A nanobody against a plasmid stabilization system protein

The starting design was a 113-residue nanobody (VHH), modelled against a plasmid stabilization system protein with its CDR loops and part of its framework lying on the target's surface. All structures and changes in binding described here were predicted by computation, and none was observed experimentally. Residues are numbered sequentially along each chain, not by an antibody scheme.

Target sequence: MDRYTVNTPQTIFDQIKSIKNYIQDVLLSPDAALKTSQLLLEGIKSLQTFPERGFDADEKVGRQISKQYKTFGIVIANRKYLLFYNINTEDKIVNVTHLLPVKSDYAKLFL

Starting nanobody: QVQLVESGGGLVQPGRSLRLSCAASGYTISSSSSAWYRQAPGKQRELVASINIYGKIGYADSVKGRFTISRDNGKNTVYLQMNSLKPEDTAVYYCNVDGGAYWGQGTQVTVSS

Structure prediction before any mutation:
Amino acid sequence: MDRYTVNTPQTIFDQIKSIKNYIQDVLLSPDAALKTSQLLLEGIKSLQTFPERGFDADEKVGRQISKQYKTFGIVIANRKYLLFYNINTEDKIVNVTHLLPVKSDYAKLFL
Amino acid sequence: QVQLVESGGGLVQPGRSLRLSCAASGYTISSSSSAWYRQAPGKQRELVASINIYGKIGYADSVKGRFTISRDNGKNTVYLQMNSLKPEDTAVYYCNVDGGAYWGQGTQVTVSS
């Protein structure tokens, strides 16, 4: 099984921090906030192995998300979030591109 | 409503074989990826095998050469053929589809002399 380097933009880590802070400070659930942030980070790390297991995100949103790359997706953090990414198979790099709530109108982001 | 039902687990002796099935309803297996995971007591759930929409297959190193994932689109079912079973393969086996969007409830596999 090939092992990939997972490139994750700072904006994704900022999103995770915002999700954690919302659960902790608005929902007043610090244990759930910690658990959710851990699950999100674990989900990103899971792309180190066989990232091609993801669904076809371009098909799911109904258009090509990137003009250059096929976009894949997985469902993480107890099925609450989608993680979109593309794969450079030759260099064994996964590029994380989006972290999206499953229960959102996320396809609108790509119109 | 999407349902995934695993079957084929059981108690077997080391060196024997089992075939797990994951039958889907409310979801077309050929339209996305399928995977098998397992979880032993006190351990984290781990990816065992996966097959994507294009037929690309991946295996965990611990099962490579012994386990085979396949699917039958006509029966809407994903299989895991498990040969040369070892006590270390003892776990609850779960199937999922669509990159982890839907999961079955699991089937127990116990390998013991």
């Amino acid at each position: 099984m090939d092992r990939y380097t997972v490139n994750t933009p700072q904006t994704i880590f900022d999103q995770i921090k915002s999700i954690k802070n919302y659960i902790q400070d608005v929902l007043l659930s610090p244990d759930a906030a910690l658990k959710t942030s851990q699950l999100l980070l674990e989900g990103i790390k899971s792309l180190q192995t066989f990232p091609e297991r993801g669904f076809d995100a371009d098909e799911k949103v109904g258009r090509q998300i990137s003009k250059q790359y096929k976009t894949f997706g997985i469902v993480i953090a107890n099925r609450k979030y989608l993680l979109f990414y593309n794969i450079n198979t030759e260099d064994k790099i996964v590029n994380v591109t989006h972290l999206l709530p499953v229960k959102s109108d996320y396809a609108k982001l790509f119109l | 409503q999407v349902q995934l039902v695993e079957s084929g687990g059981g108690l077997v002796q080391p060196g024997r074989s089992l075939r797990l099935s994951c039958a889907a309803s409310g979801y077309t297996i050929s339209s996305s990826s399928s995977a098998w995971y397992r979880q032993a007591p006190g351990k984290q759930r781990e990816l065992v095998a996966s097959i994507n929409i294009y037929g690309k297959i991946g295996y965990a190193d611990s099962v490579k050469g012994r386990f085979t994932i396949s699917r039958d689109n006509g029966k809407n079912t994903v299989y895991l053929q498990m040969n040369s079973l070892k006590p270390e393969d003892t776990a609850v086996y779960y199937c999922n589809v669509d990159g982890g969007a839907y999961w079955g409830q699991g089937t127990q596999v116990t390998v013991s002399s």

In CDR1, Ser33 rested on the target's Arg53 and hydrogen-bonded to its backbone. In CDR2, Asn52 bonded to the backbone of target Glu52, Lys56 formed a salt bridge with that glutamate, and Tyr54 lay against target Lys70. In CDR3, Asp98 packed against target Phe55 and paired with Lys60, while Gly99 made a backbone-to-backbone hydrogen bond with target Val75. From the framework, Leu47 touched the target's Phe50 and Asp61 bonded to the backbone of its Met1. Each mutant carried one replacement and was compared with the template, meaning the best design up to that point.

The first mutant, G58E, replaced a CDR2 glycine that only grazed the target's Phe50. It was predicted to bind far better and became the template. Glu58 packed against Phe50 and the nanobody's Ile53 gained contact with target Phe72, although Asn52 traded its hydrogen bond to target Glu52 for simple packing. The gain probably came from giving Phe50 a side chain to rest on, which seems to have outweighed placing a negative charge near Glu52.

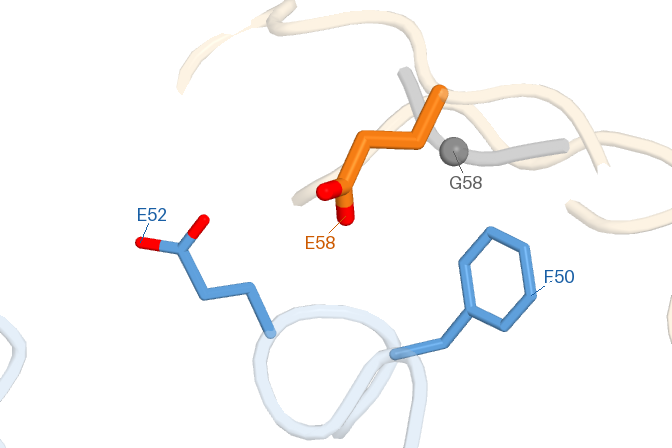
G58E beside target Phe50 and Glu52, with the old side chain in gray, the new one in orange and target residues in blue. Here and below, any dashes link polar atoms that lie close in one sampled model; the text counts only contacts that most of the models share.

Y54G removed a CDR2 ring that, in this template, lightly touched target Lys70 and Phe72. The replacement was computed to be strongly unfavorable. Gly54 made no lasting contact, and its neighbor Ile53 came away from target Asp56 and Phe72. The tyrosine may have helped hold the loop in shape, a job that a flexible glycine would do poorly.

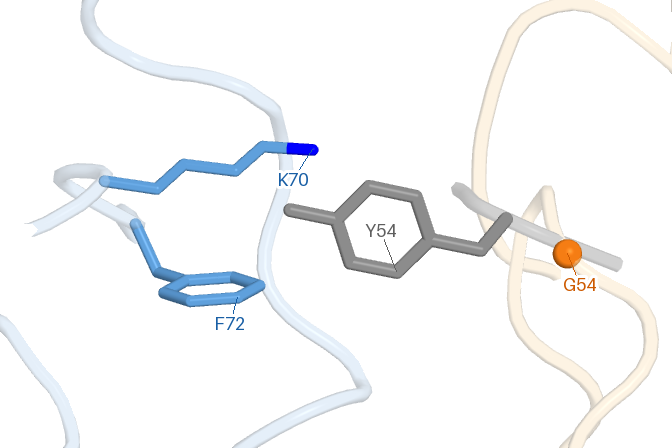
Y54G with target Lys70 and Phe72.

Tyr59 of CDR2, changed in Y59N, brushed the target's Met1 and Phe50. Predicted binding was about the same, and the template was kept. Asn59 brushed the same residues, which suggested that the ring contributed little at this edge of the interface.

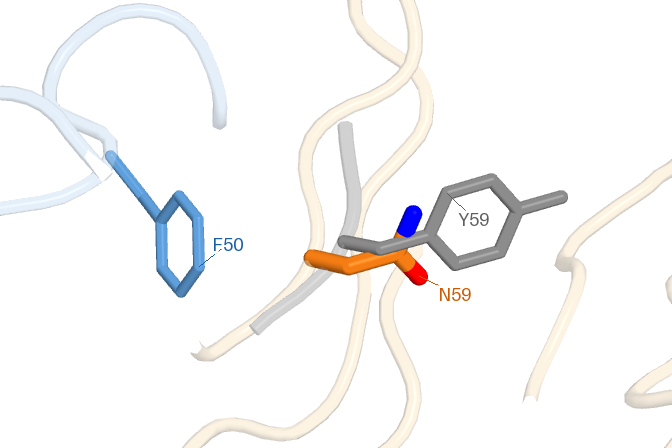
Y59N near target Phe50.

K56E reversed the charge of the CDR2 lysine that formed a salt bridge with target Glu52. This mutant was predicted to bind far worse. It could not be placed on the target with confidence. A likely cause was repulsion, since the new carboxylate would lie near both the target's Glu52 and the nanobody's own Glu58.

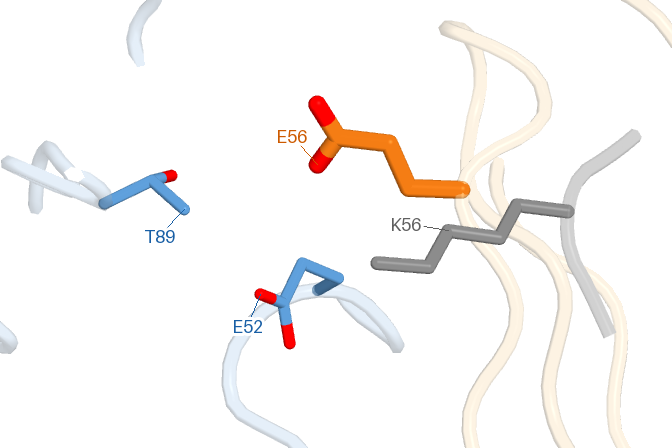
K56E with target Glu52 and Thr89.

In CDR3, G99R put a long, charged side chain on the glycine whose backbone bonded to that of target Val75. The computed effect was very unfavorable, and no reliable binding arrangement emerged. Val75 lies in a strand, and pairing with it brings the two main chains close together, so there was probably no room for an arginine.

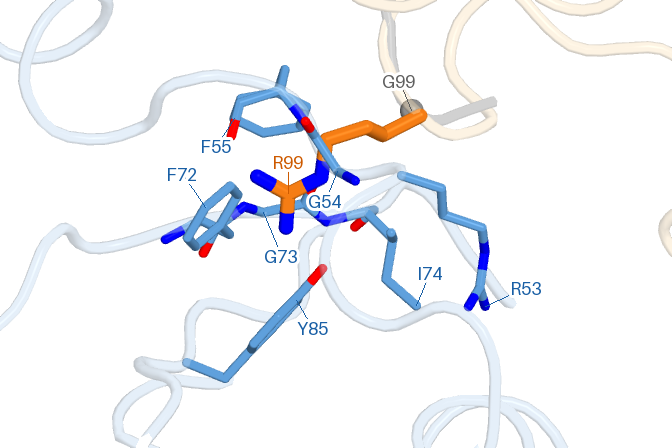
G99R laid onto the template's pose, among target Arg53, Gly54, Phe55, Phe72, Gly73, Ile74 and Tyr85.

N52M exchanged the CDR2 asparagine resting against target Glu52 for a methionine. Much worse binding was predicted. The mutant had no well-defined position on the target, leaving no contacts to explain the result. A longer, nonpolar side chain may simply have fitted badly in a spot close to the target's polar backbone.

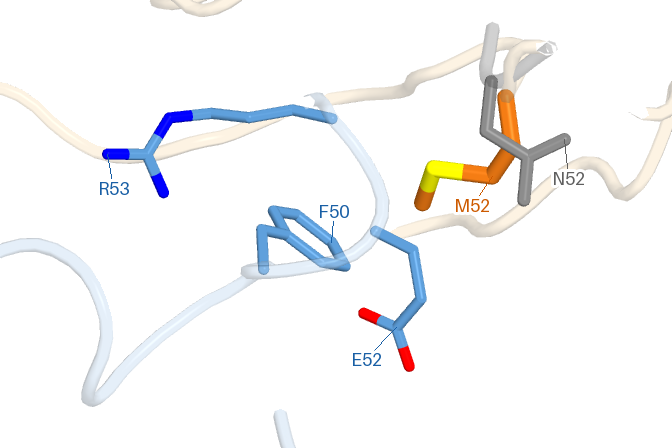
N52M with target Phe50, Glu52 and Arg53.

K56H placed a shorter, mostly uncharged side chain at the lysine that paired with target Glu52. The replacement was computed to be roughly neutral and was not carried forward. His56 had no stable contact, but the nanobody's Ile53, Tyr54 and Trp103 came to pack against target Lys70, Phe72 and Arg79, respectively. The salt bridge therefore appeared dispensable, perhaps because these contacts compensated, and the penalty for K56E more likely reflected the added negative charge.

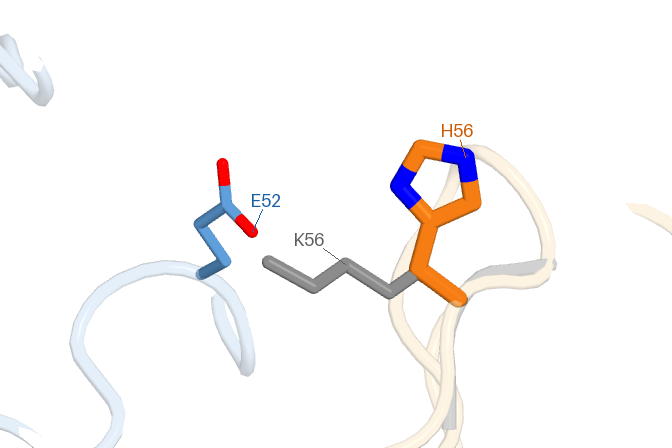
K56H facing target Glu52.

G99D introduced a short, acidic side chain at the glycine bonded to target Val75. The mutant was predicted to bind much worse, and its placement was uncertain. Aspartate is considerably smaller than arginine, so the trouble at this position did not seem confined to long or positive side chains.

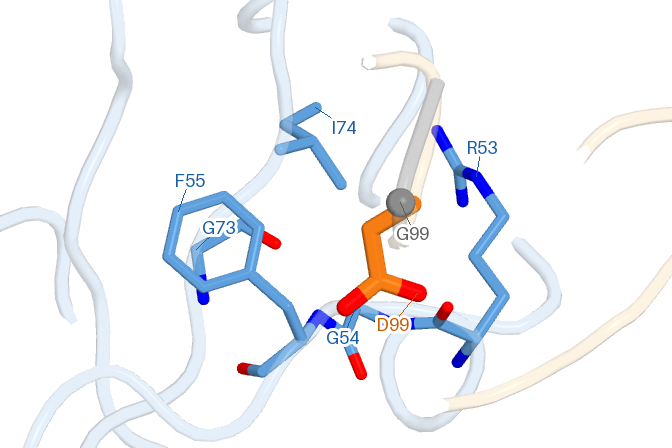
G99D laid onto the template's pose, near target Arg53, Gly54, Phe55, Gly73 and Ile74.

Further along CDR3, A101R replaced an alanine in faint contact with target Val75 and Arg79. It was computed to be favorable, and this mutant, which also carried G58E, became the template. Arg101 packed against Val75, with its charge close to the like charge of target Lys60. Its long stem and flat, polar tip may have suited a partly exposed surface, though the contacts did not fully account for the gain.

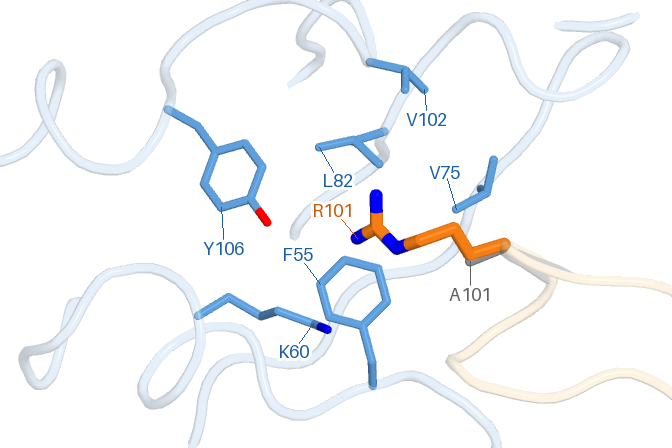
A101R with target Phe55, Lys60, Val75, Leu82, Val102 and Tyr106.

On this template, G99I tried a branched, hydrophobic residue in place of the glycine paired with target Val75. Predicted binding was far worse, and the model found no convincing fit. Isoleucine branches right next to the main chain and probably obstructed the close approach that the backbone hydrogen bond required.

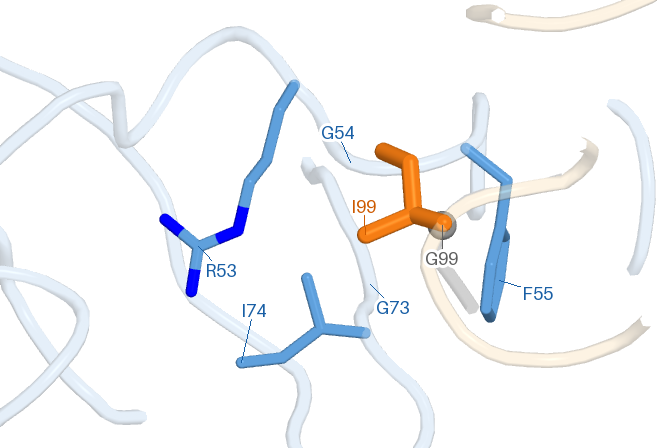
G99I laid onto the template's pose, near target Arg53, Gly54, Phe55, Gly73 and Ile74.

G99W gave the same Val75-bonded glycine a large aromatic side chain. This was computed to be highly unfavorable. No dependable complex was obtained, as would be expected if the target offered no pocket there for the ring.

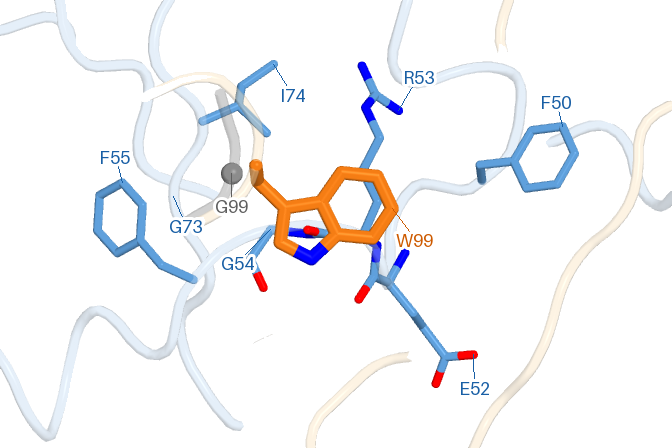
G99W laid onto the template's pose, with target Phe50, Glu52, Arg53, Gly54, Phe55, Gly73 and Ile74.

E58Y changed the CDR2 glutamate that lay on target Phe50 and near target Glu52. The mutant was predicted to bind about as well as the template, so Glu58 stayed. Tyr58 spread across target Met1, Thr49 and Phe50, and Asn52 regained its backbone hydrogen bond to Glu52. However, the framework lost the contact of Leu47 with Phe50 and the bond from Asp61 to Met1. These changes may have cancelled out, and the position seemed to need a side chain covering Phe50 more than any particular charge.

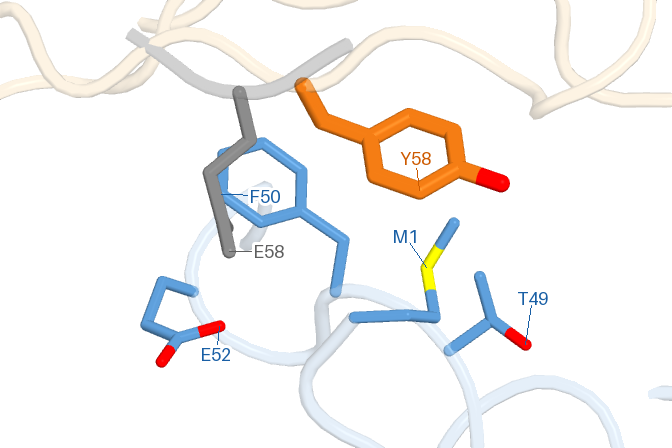
E58Y with target Met1, Thr49, Phe50 and Glu52.

With G99N, the glycine bonded to target Val75 became a small, uncharged polar residue. Once more the mutant was predicted to bind far worse, with no settled position on the target. Charged, hydrophobic and neutral polar side chains had now fared alike, pointing to a lack of space or to a backbone shape that only glycine adopts easily.

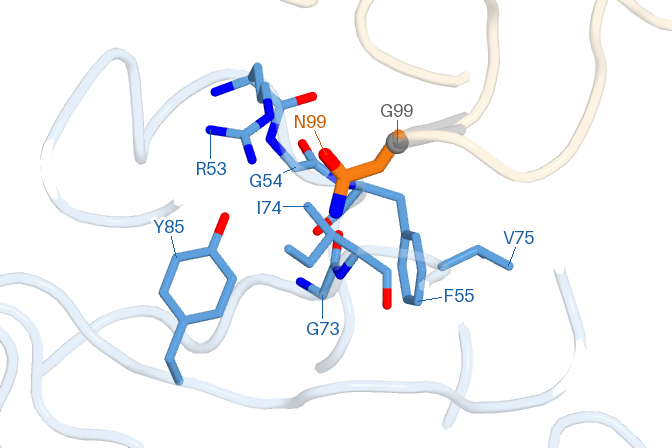
G99N laid onto the template's pose, among target Arg53, Gly54, Phe55, Gly73, Ile74, Val75 and Tyr85.

The neighboring CDR3 glycine, replaced in G100K, only skimmed target Val75 and Arg79. The replacement was computed to be very unfavorable, and the nanobody could not be docked reliably. Lysine may have been too long for the space, or its charge may have been unwelcome near the target's Arg53 and Arg79.

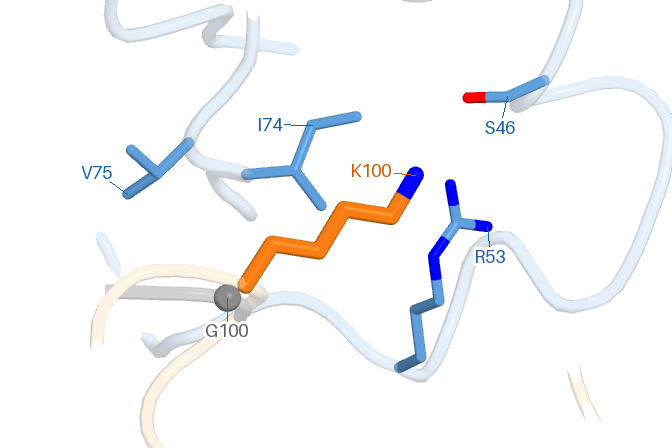
G100K laid onto the template's pose, with target Ser46, Arg53, Ile74 and Val75.

G100A added just a methyl group to that glycine, at the fringe of target Val75 and Arg79. Predicted binding was essentially unchanged, and the glycine was retained. Ala100 touched the same residues just as lightly. The position evidently had room for a very small side chain but gained nothing from it.

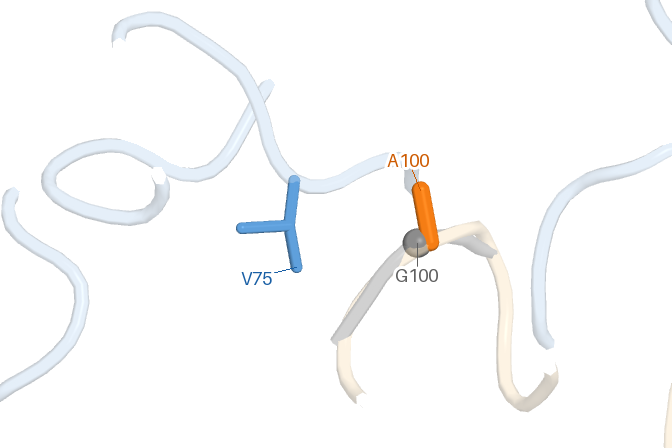
G100A beside target Val75.

R101L substituted a shorter, nonpolar residue for the arginine that lay on target Val75 and near target Lys60. The mutant was predicted to bind far worse. Leu101 still packed against Val75, but the salt bridge from the nanobody's Asp98 to Lys60 disappeared. Covering Val75 was apparently not enough, and the arginine may also have helped keep Asp98 in position.

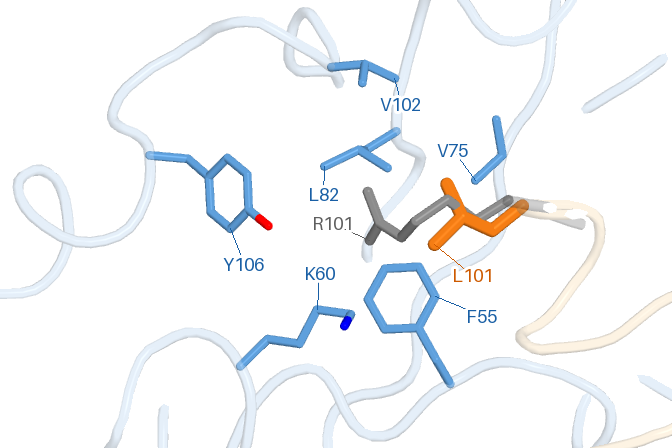
R101L with target Phe55, Lys60, Val75, Leu82, Val102 and Tyr106.

G99D was then tried on the template containing Arg101, again replacing the glycine bonded to target Val75. As before, it was computed to be strongly unfavorable and gave no trustworthy complex. The nearby positive charge did not make aspartate acceptable, consistent with a problem of geometry.

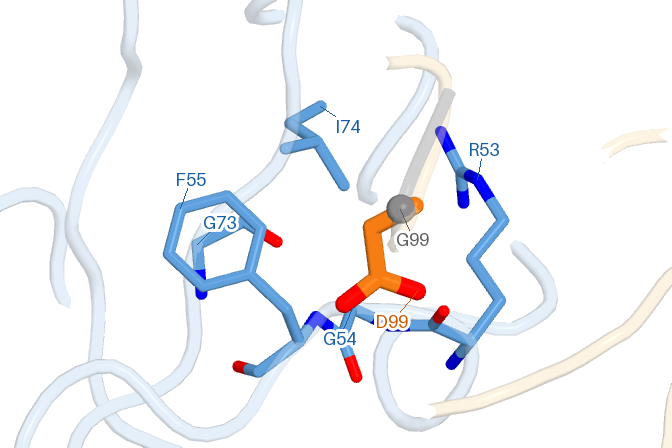
G99D laid onto the pose of the Arg101 template, near target Arg53, Gly54, Phe55, Gly73 and Ile74.

Back in CDR2, I53W enlarged an isoleucine that packed against target Phe55, Asp56 and Phe72. This mutant was predicted to bind better and became the template. Trp53 kept those contacts and also reached target Lys70. The nanobody's Asn52 and Tyr54 gained hydrogen bonds to target Glu52, while its Tyr37 lost one to target Arg53. The broad indole ring probably covered this partly aromatic patch more fully and settled the loop against Glu52.

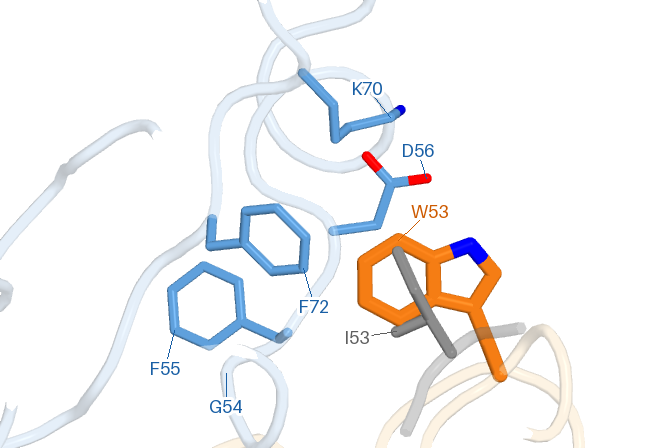
I53W with target Gly54, Phe55, Asp56, Lys70 and Phe72.

R101K kept the positive charge but changed the shape of the arginine lying on target Val75, near Lys60. The computed effect was unfavorable, so Arg101 stayed. Lys101 only grazed target Val75 and Arg79, and the nanobody's Asp98 no longer packed against target Phe55. Together with the leucine result, this suggested that neither charge nor packing alone was sufficient, and that arginine supplied both while supporting Asp98.

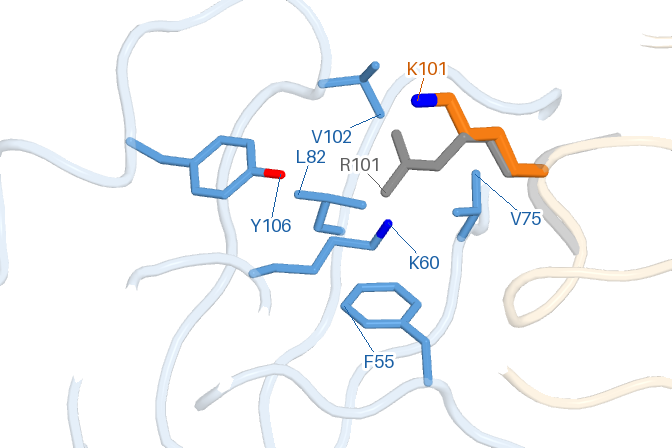
R101K with target Phe55, Lys60, Val75, Leu82, Val102 and Tyr106.

The best design overall combined G58E, A101R and I53W. It was predicted to bind far better than the starting nanobody, and its interface was modelled with confidence.

Final nanobody: QVQLVESGGGLVQPGRSLRLSCAASGYTISSSSSAWYRQAPGKQRELVASINWYGKIEYADSVKGRFTISRDNGKNTVYLQMNSLKPEDTAVYYCNVDGGRYWGQGTQVTVSS

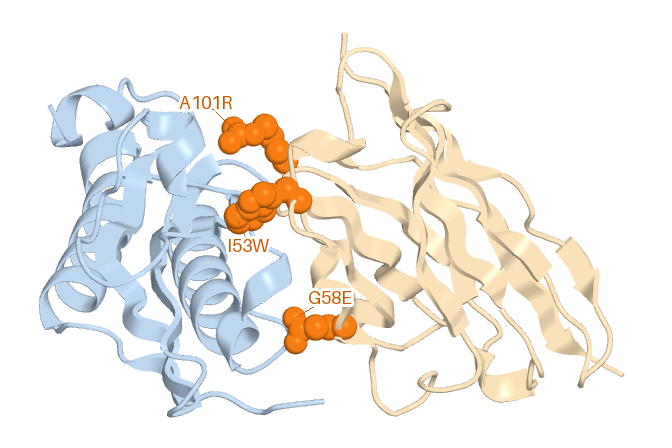
The whole final complex, with the target in pale blue, the nanobody in pale orange and the side chains that differ from the start as orange spheres.

For this target, the predictions favored a CDR2 that covered the exposed aromatic residues. Nanobody position 58 did best with a side chain able to rest on target Phe50, with glutamate and tyrosine serving about equally, and position 53 with a large aromatic ring across target Phe55, Asp56, Lys70 and Phe72. Around target Glu52, they favored keeping Asn52 and Tyr54 as hydrogen-bonding partners, with lysine or histidine at position 56. Ser33, Leu47 and Asp61 kept their contacts in the final design but were never varied.

In CDR3, the predictions favored glycine at position 99 for backbone pairing with target Val75, glycine or alanine at 100, and arginine at 101, alongside the unaltered Asp98 that bridged to target Lys60. They weighed against every side chain tried at 99, lysine at 100, leucine or lysine at 101, methionine at 52, glycine at 54, and a negative charge at 56 facing the target's Glu52.